Engineer: The target is the metallopeptidase ImmA from Bacillota, with this sequence: MDIKKDVEHLIGSHNTNNPFIIANNLNIILIYSDMKNTLGFFNKYKRSKFIHLNNKIPDNLKNFVCAHELGHAIRHADMNTPFLKSHTLFSTDKIEREANTFAVELLMPDSLVKKSECSIYLLAMALGIPGKLADLKK

The starting minibinder is: PTANERGLAILQRSVDNLRAQGAPAADALQAAVDDMIENGATSEEIEALGARMLKAMDDQLERFLQ

Modelled complex:
């Protein structure tokens, strides 16, 4: 399935690429808590979807973590998805690669890249996208 | 602002974040940014410093996750 096309549709439908606003529009509940060695995770409980965010995420990374978990909430809702931690953040596992690709496409849409006079690597830095994941942008 | 001025602003914000996180490379990276602001830099030089900063940011993320 074409992640970029799904993300472009999502941005158009919500008139924003802000993952926090999109999550709220989709009735996904944001929970903030302290977590050991973990940035966040997604789960379902009964009929509700939850994105859990570590209170201690560095401010510049908060959008990426939320976008990654939103990717799970939309594309992997009925799967067991891993906690976002050191060995999963740069994982090439299909589920994690898809969530990372979703986050990169959401935070760095083509319109922004085209209007930018900077490389995707400087843009990734400005947008709080981990550097090793910038190449997921297509 | 010019493309280079925007690039330097991104580098400055990035080193500010690295310093706030206690990154050991932050002082050296700040000195490089200060030199570029004062003396100018090519787009290639800005991109090269950006690559150093991306590595430092990834290193800090690894430290946070340990």
């Amino acid at each position: 399935m074409d992640i970029k096309k799904d993300v472009e549709h999502l941005i158009g439908s919500h008139n924003t690429n802000n993952p926090f606003i999109i999550a709220n529009n989709l009735n996904i509940i944001l929970i903030y808590s302290d977590m050991k060695n973990t940035l966040g995770f997604f789960n379902k409980y009964k009929r509700s979807k939850f994105i859990h965010l570590n209170n201690k995420i560095p401010d510049n990374l908060k959008n990426f973590v939320c976008a990654h978990e939103l990717g799970h909430a939309i594309r992997h809702a009925d799967m067991n998805t891993p906690f976002l931690k050191s060995h999963t953040l740069f994982s090439t596992d299909k589920i994690e690669r898809e969530a990372n690709t979703f986050a990169v496409e959401l935070l760095m849409p083509d319109s922004l890249v085209k209007k930018s006079e900077c490389s995707i690597y400087l843009l990734a830095m400005a947008l709080g996208i981990p550097g090793k994941l910038a190449d997921l942008k297509k | 602002p010019t493309a280079n001025e925007r690039g330097l602003a991104i580098l400055q914000r990035s080193v500010d974040n690295l310093r706030a996180q206690g990154a050991p490379a932050a002082d050296a990276l700040q000195a490089a940014v200060d030199d570029m602001i004062e003396n100018g830099a090519t787009s290639e030089e800005i991109e090269a410093l950006g690559a150093r900063m991306l590595k430092a940011m990834d290193d800090q993320l690894e430290r946070f996750l340990q």

Analyst: Every structure and effect here is predicted, and none rests on a binding measurement.

Engineer: The first candidate is M53I. Binder Met53, in helix 3, rests against target Met125. Is this variant expected to keep, gain or lose binding?

Analyst: It is likely to gain binding, and it becomes the incumbent. Ile53 meets the same target methionine, so the contacts alone don't explain the gain. Perhaps the stiffer, branched side chain fits there with less loss of freedom.

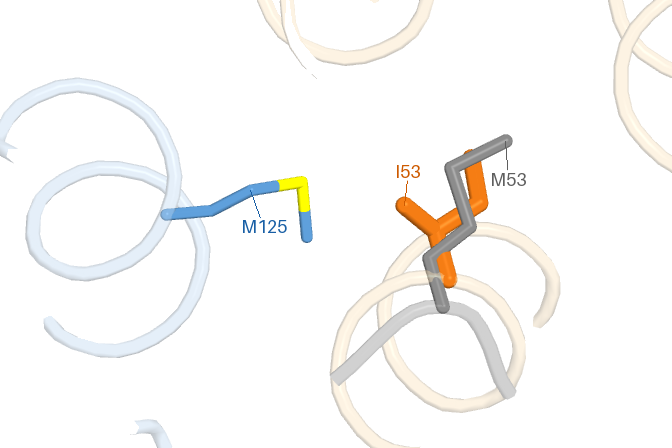
M53I beside target Met125, with the old side chain in gray, the new one in orange and the target in blue. Only one of the repeated predictions is pictured each time, with dashes for its possible hydrogen bonds; a bond that most other predictions lack is treated as absent in the text.

Engineer: Binder Leu61, in helix 3, sits among the target's Leu39, Leu61, Leu89 and Pro130. Is L61S tolerated without loss of affinity?

Analyst: No, predicted affinity falls sharply, and the leucine stays. The candidate has no reliable bound arrangement to inspect. A small, polar serine probably leaves that hydrophobic cluster unfilled, removing one of the binder's anchors.

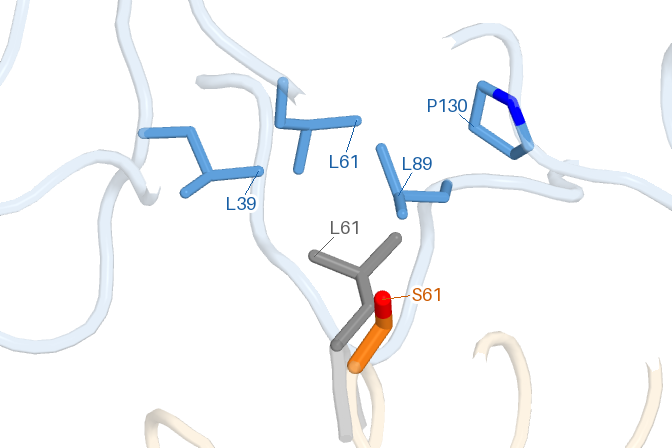
L61S among target Leu39, Leu61, Leu89 and Pro130.

Engineer: Binder Ala28, in helix 2, has no lasting contact with the target. Would you expect A28E to help the binder engage?

Analyst: No, predicted engagement seems unaffected, so the edit is not kept. Glu28 finds no regular partner on the target either, and its charge presumably just faces water.

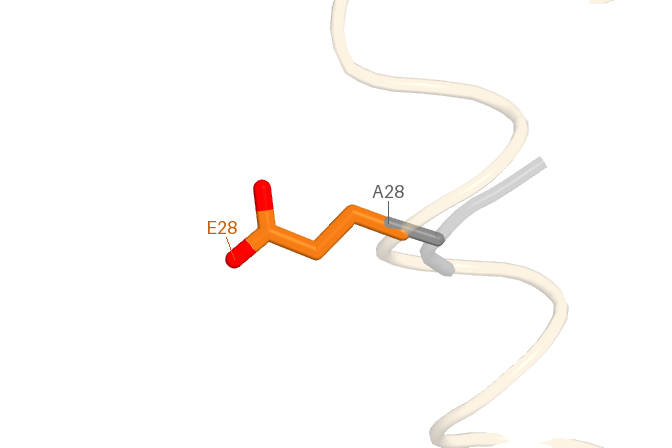
A28E, with no target residue near enough to show.

Engineer: Binder Arg6, in helix 1, forms a salt bridge with target Glu117 and a hydrogen bond to the backbone of target Ser116. If R6I were built, would it beat the incumbent at binding?

Analyst: Probably not; they are predicted to be about even, and Arg6 stays. Ile6 gives up both polar links and only grazes target Cys118. Those links may be worth little because water competes for them, as it often does at a protein's surface.

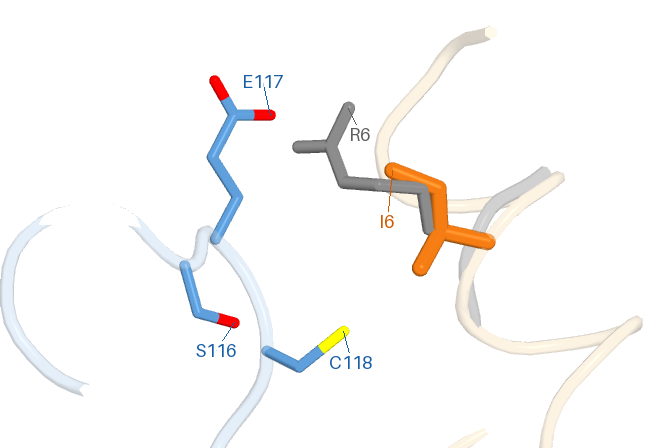
R6I near target Ser116, Glu117 and Cys118.

Engineer: Consider R6M, replacing the same arginine and its links to target Ser116 and Glu117. Does it raise, lower or preserve binding?

Analyst: It preserves predicted binding, leaving the incumbent in place. Met6 lies against target Cys118, and binder Ala3 picks up a contact with target Glu117. Trading polar links for this packing appears to be an even exchange.

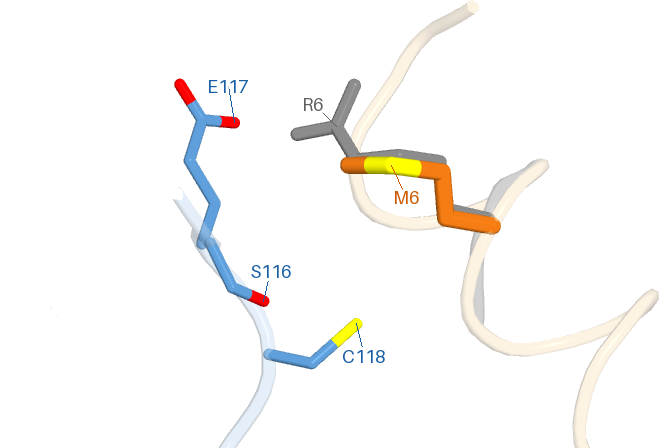
R6M near target Ser116, Glu117 and Cys118.

Engineer: I53V shortens the incumbent's Ile53, which touches target Met125. Should that keep, gain or lose binding?

Analyst: It is expected to lose binding, so Ile53 is retained. Val53 still reaches target Met125, but with one carbon fewer it probably fills the space less well. Both side chains branch at the same point, which suggests that reach matters as well as shape.

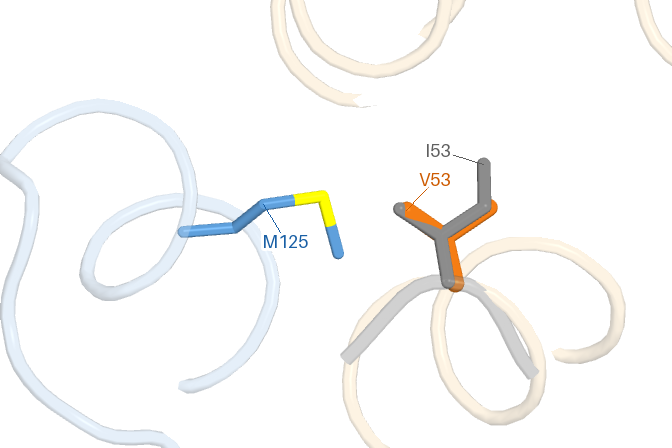
I53V beside target Met125.

Engineer: Binder Ser14 also lies against target Met125, from helix 1. Can the binder take S14L without losing affinity?

Analyst: No, the predicted loss is large, and Ser14 stays. The binder can no longer be placed on the target with confidence. My inference is that space here is tight, so leucine crowds the methionine even though their chemistry is compatible.

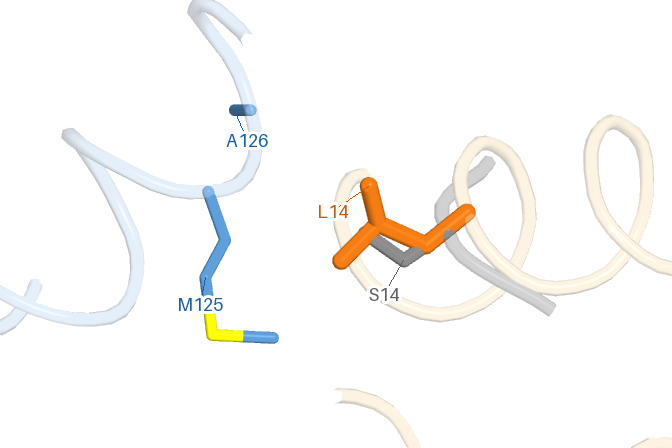
S14L near target Met125 and Ala126.

Engineer: Binder Glu47, in helix 3, hydrogen-bonds to target Ser119 and leans on target Leu122. Would you expect E47R to help engagement?

Analyst: No, it is predicted to hinder engagement severely, and it is dropped. Arg47 holds neither contact and makes no stable new one. Its long, positively charged side chain is a hydrogen-bond donor, and this spot may need a shorter group that can accept a bond from the target serine.

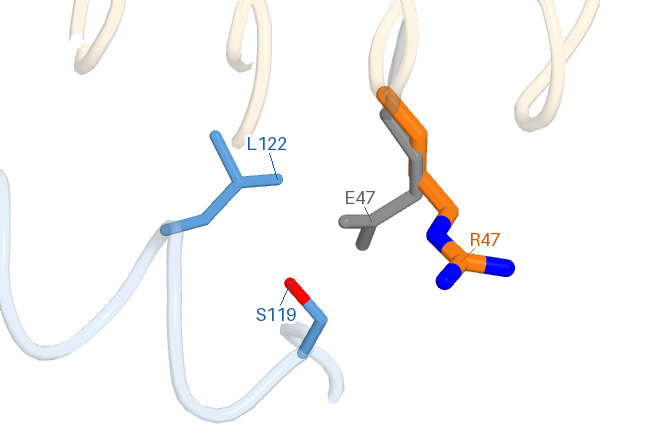
E47R near target Ser119 and Leu122.

Engineer: Binder Leu54, in helix 3, nestles against target Tyr121, Met125 and Gly131. Assuming L54W were built, would it outbind the incumbent?

Analyst: Probably not; it falls short in the prediction, so Leu54 remains. Trp54 keeps target Tyr121 and Gly131 but loses Met125. The broad, flat ring seems unable to follow the surface as leucine does.

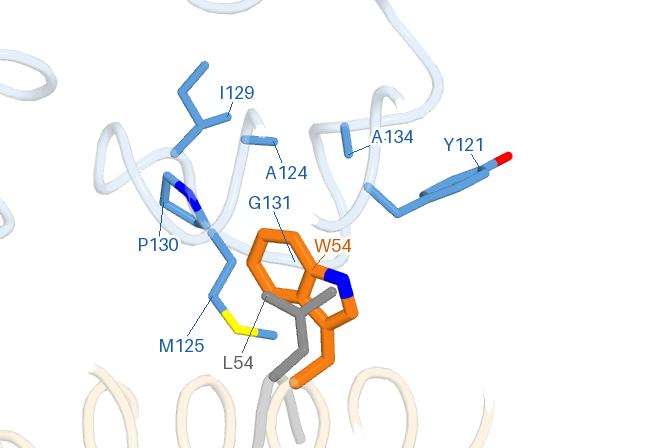
L54W with nearby target residues, including Tyr121, Met125 and Gly131.

Engineer: Consider I10W. Binder Ile10, in helix 1, touches target Leu122, Met125 and Ala126. Does the edit raise, lower or preserve binding?

Analyst: It lowers predicted binding greatly and is not kept. No dependable pose emerges, so the new contacts are unknown. Tryptophan is probably too bulky to fit between binder helix 1 and this target helix.

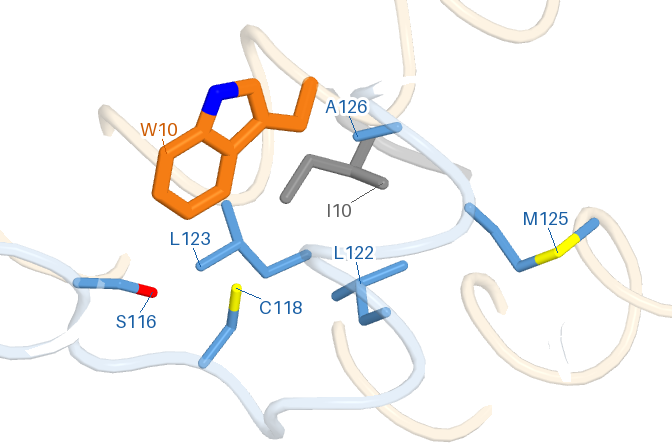
I10W with nearby target residues, including Leu122, Met125 and Ala126.

Engineer: Binder Ala25, in helix 2, makes no persistent target contact. Is A25E expected to keep, gain or lose binding?

Analyst: It is predicted to gain binding, and it joins M53I in the incumbent. Glu25 has no steady partner on the target either, although binder Asp58 now touches target Phe90. The contacts give no clear explanation; an effect on helix stability or overall charge is possible.

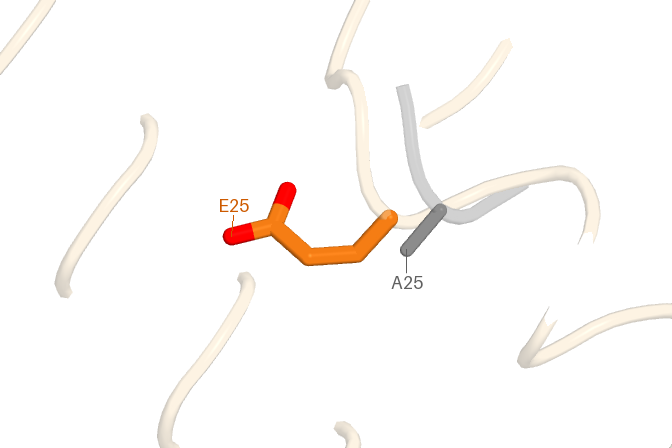
A25E, with no target residue near enough to show.

Engineer: Binder Met57, in helix 3, rests on target Met125. Is M57L tolerated without loss of affinity?

Analyst: Yes, and predicted affinity even improves, so the incumbent now carries A25E+M53I+M57L. Leu57 keeps the contact with target Met125, while binder Leu11 loses its own and binder Asp58 leaves target Phe90. With no added contact to credit, I suspect that leucine, which favors helices and is less flexible than methionine, offers a better-formed surface.

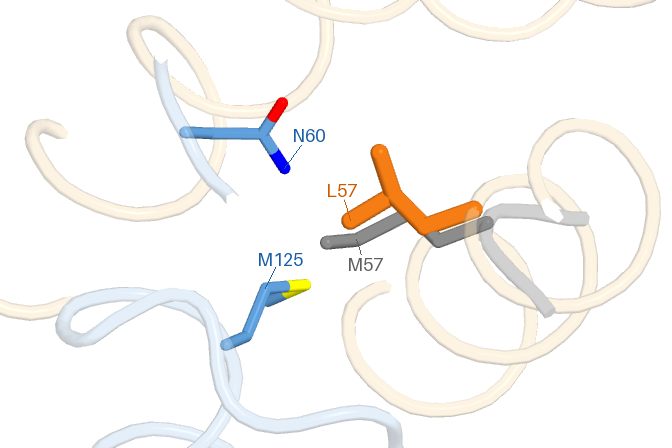
M57L near target Asn60 and Met125.

Engineer: Binder Asp58, in helix 3, sits against target Gly131 and hydrogen-bonds to the target backbone at Gly131 and Lys132. Should D58V help the binder engage?

Analyst: No, modelled engagement is far weaker, and Asp58 stays. Val58 touches target Phe90, but its side chain cannot make those hydrogen bonds. Binder Leu54, Leu61 and Glu62 also lose target Tyr121, Pro130 and Phe90 respectively, while binder Arg6 gains packing against target Glu117. The aspartate probably pins helix 3 where its neighbors can fit.

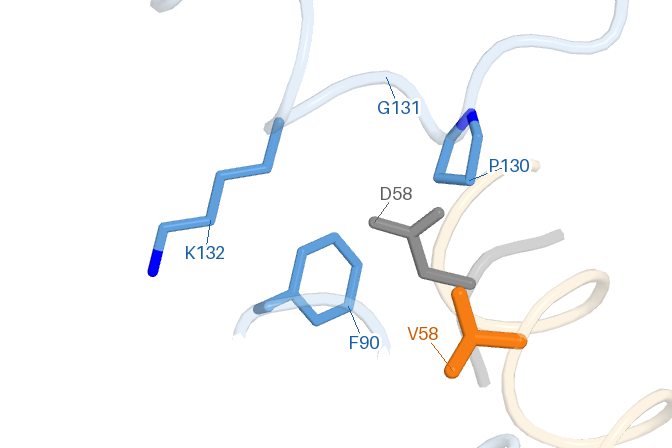
D58V near target Phe90, Pro130, Gly131 and Lys132.

Engineer: S14I puts isoleucine where binder Ser14 meets target Met125. If built, would this candidate bind better than the incumbent?

Analyst: Probably not; it is predicted to fall far short, and it is set aside. As with leucine, there is no trustworthy bound structure. Two differently branched side chains faring so poorly points to size as the problem.

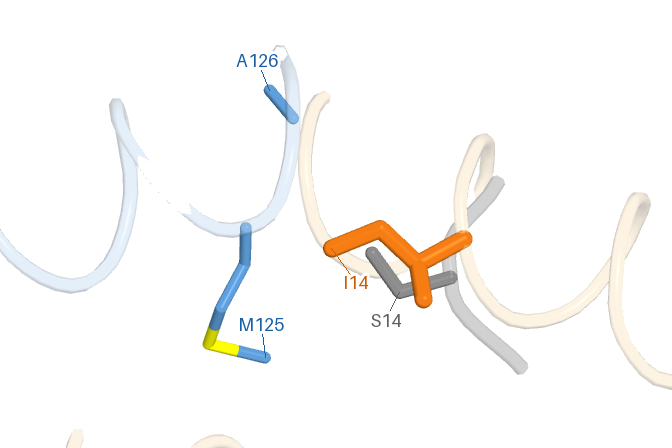
S14I near target Met125 and Ala126.

Engineer: Consider R6K, which keeps a positive charge where binder Arg6 pairs with target Glu117. Does binding rise, fall or hold?

Analyst: It is expected to hold, and the incumbent is unchanged. Lys6 makes no lasting target contact, which again suggests that the salt bridge contributes little.

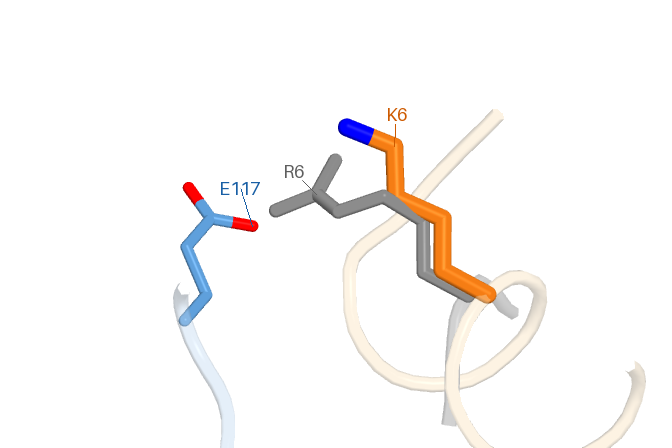
R6K beside target Glu117.

Engineer: Binder Gly50, in helix 3, just brushes target Leu122 and Met125. Would G50E keep, gain or lose binding?

Analyst: It is predicted to lose a great deal, so Gly50 remains. Glu50 reaches target Leu122, but binder Glu47 loses target Ser119 and Leu122, and binder Leu54 loses target Gly131. Binder Leu11 regains target Met125 and the backbone of binder Gln66 bonds to target Asn37, without making up the difference. Glycine probably allows a close approach that glutamate obstructs.

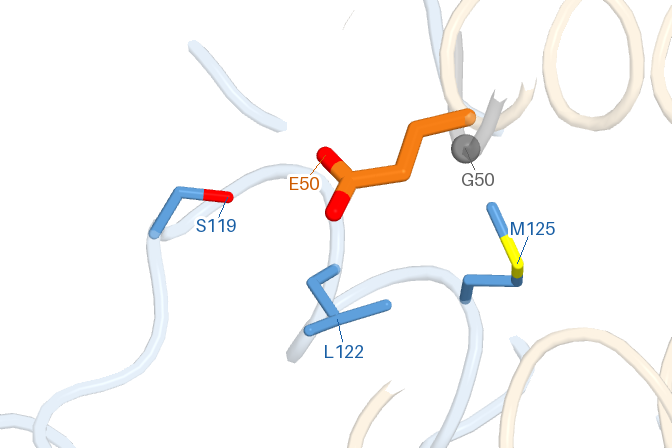
G50E near target Ser119, Leu122 and Met125.

Engineer: In the incumbent, Glu47 hydrogen-bonds to both the side chain and backbone of target Ser119 and touches target Leu122. Is E47H tolerated without loss of affinity?

Analyst: Yes, predicted affinity is about unchanged, though Glu47 stays. His47 lacks the backbone bond but keeps the other bond to target Ser119 and the contact with target Leu122. A negative charge therefore seems unnecessary, provided the side chain fits and can form that hydrogen bond.

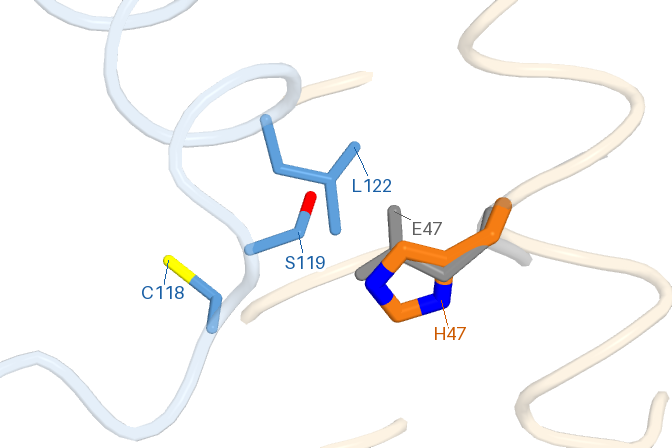
E47H near target Cys118, Ser119 and Leu122.

Engineer: Which design comes out best overall?

Analyst: A25E+M53I+M57L, which has a confidently modelled interface and is predicted to bind far better than the start. Its sequence is: PTANERGLAILQRSVDNLRAQGAPEADALQAAVDDMIENGATSEEIEALGARILKALDDQLERFLQ

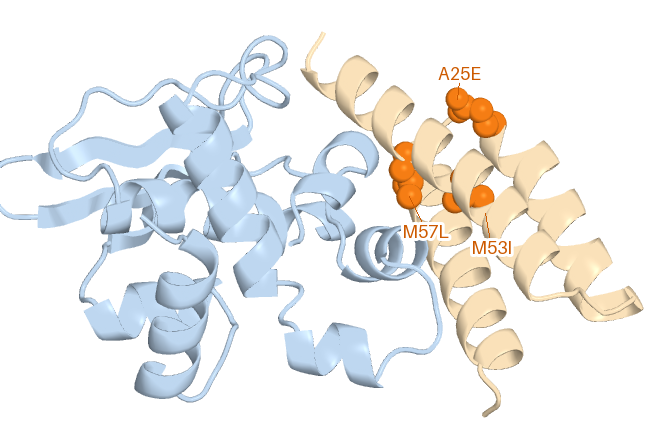
The final complex, with the target in pale blue, the binder in pale orange and the side chains changed by A25E+M53I+M57L as orange spheres.

Engineer: What does this target want from a binder?

Analyst: The predictions favor closely fitted, medium-sized hydrophobic side chains around target Met125: isoleucine at binder positions 10 and 53, and leucine at 54 and 57. They disfavor tryptophan at 10 or 54 and the shorter valine at 53. Nearby, binder Ser14 and Gly50 apparently need to stay small.

A second hydrophobic patch, around target Leu39 and Leu89, favors leucine over serine at binder position 61. Binder Phe64 and Leu65 also cover target Leu39, though no candidate tests them.

Among the polar contacts, the predictions favor binder Asp58 for the target backbone at Gly131 and Lys132, and glutamate or histidine at binder position 47 for target Ser119. Valine at 58 and arginine at 47 are the replacements to avoid. Binder position 6 is permissive despite its salt bridge. Away from the interface, glutamate is neutral at binder position 28 and favored at 25, for reasons the contacts leave open.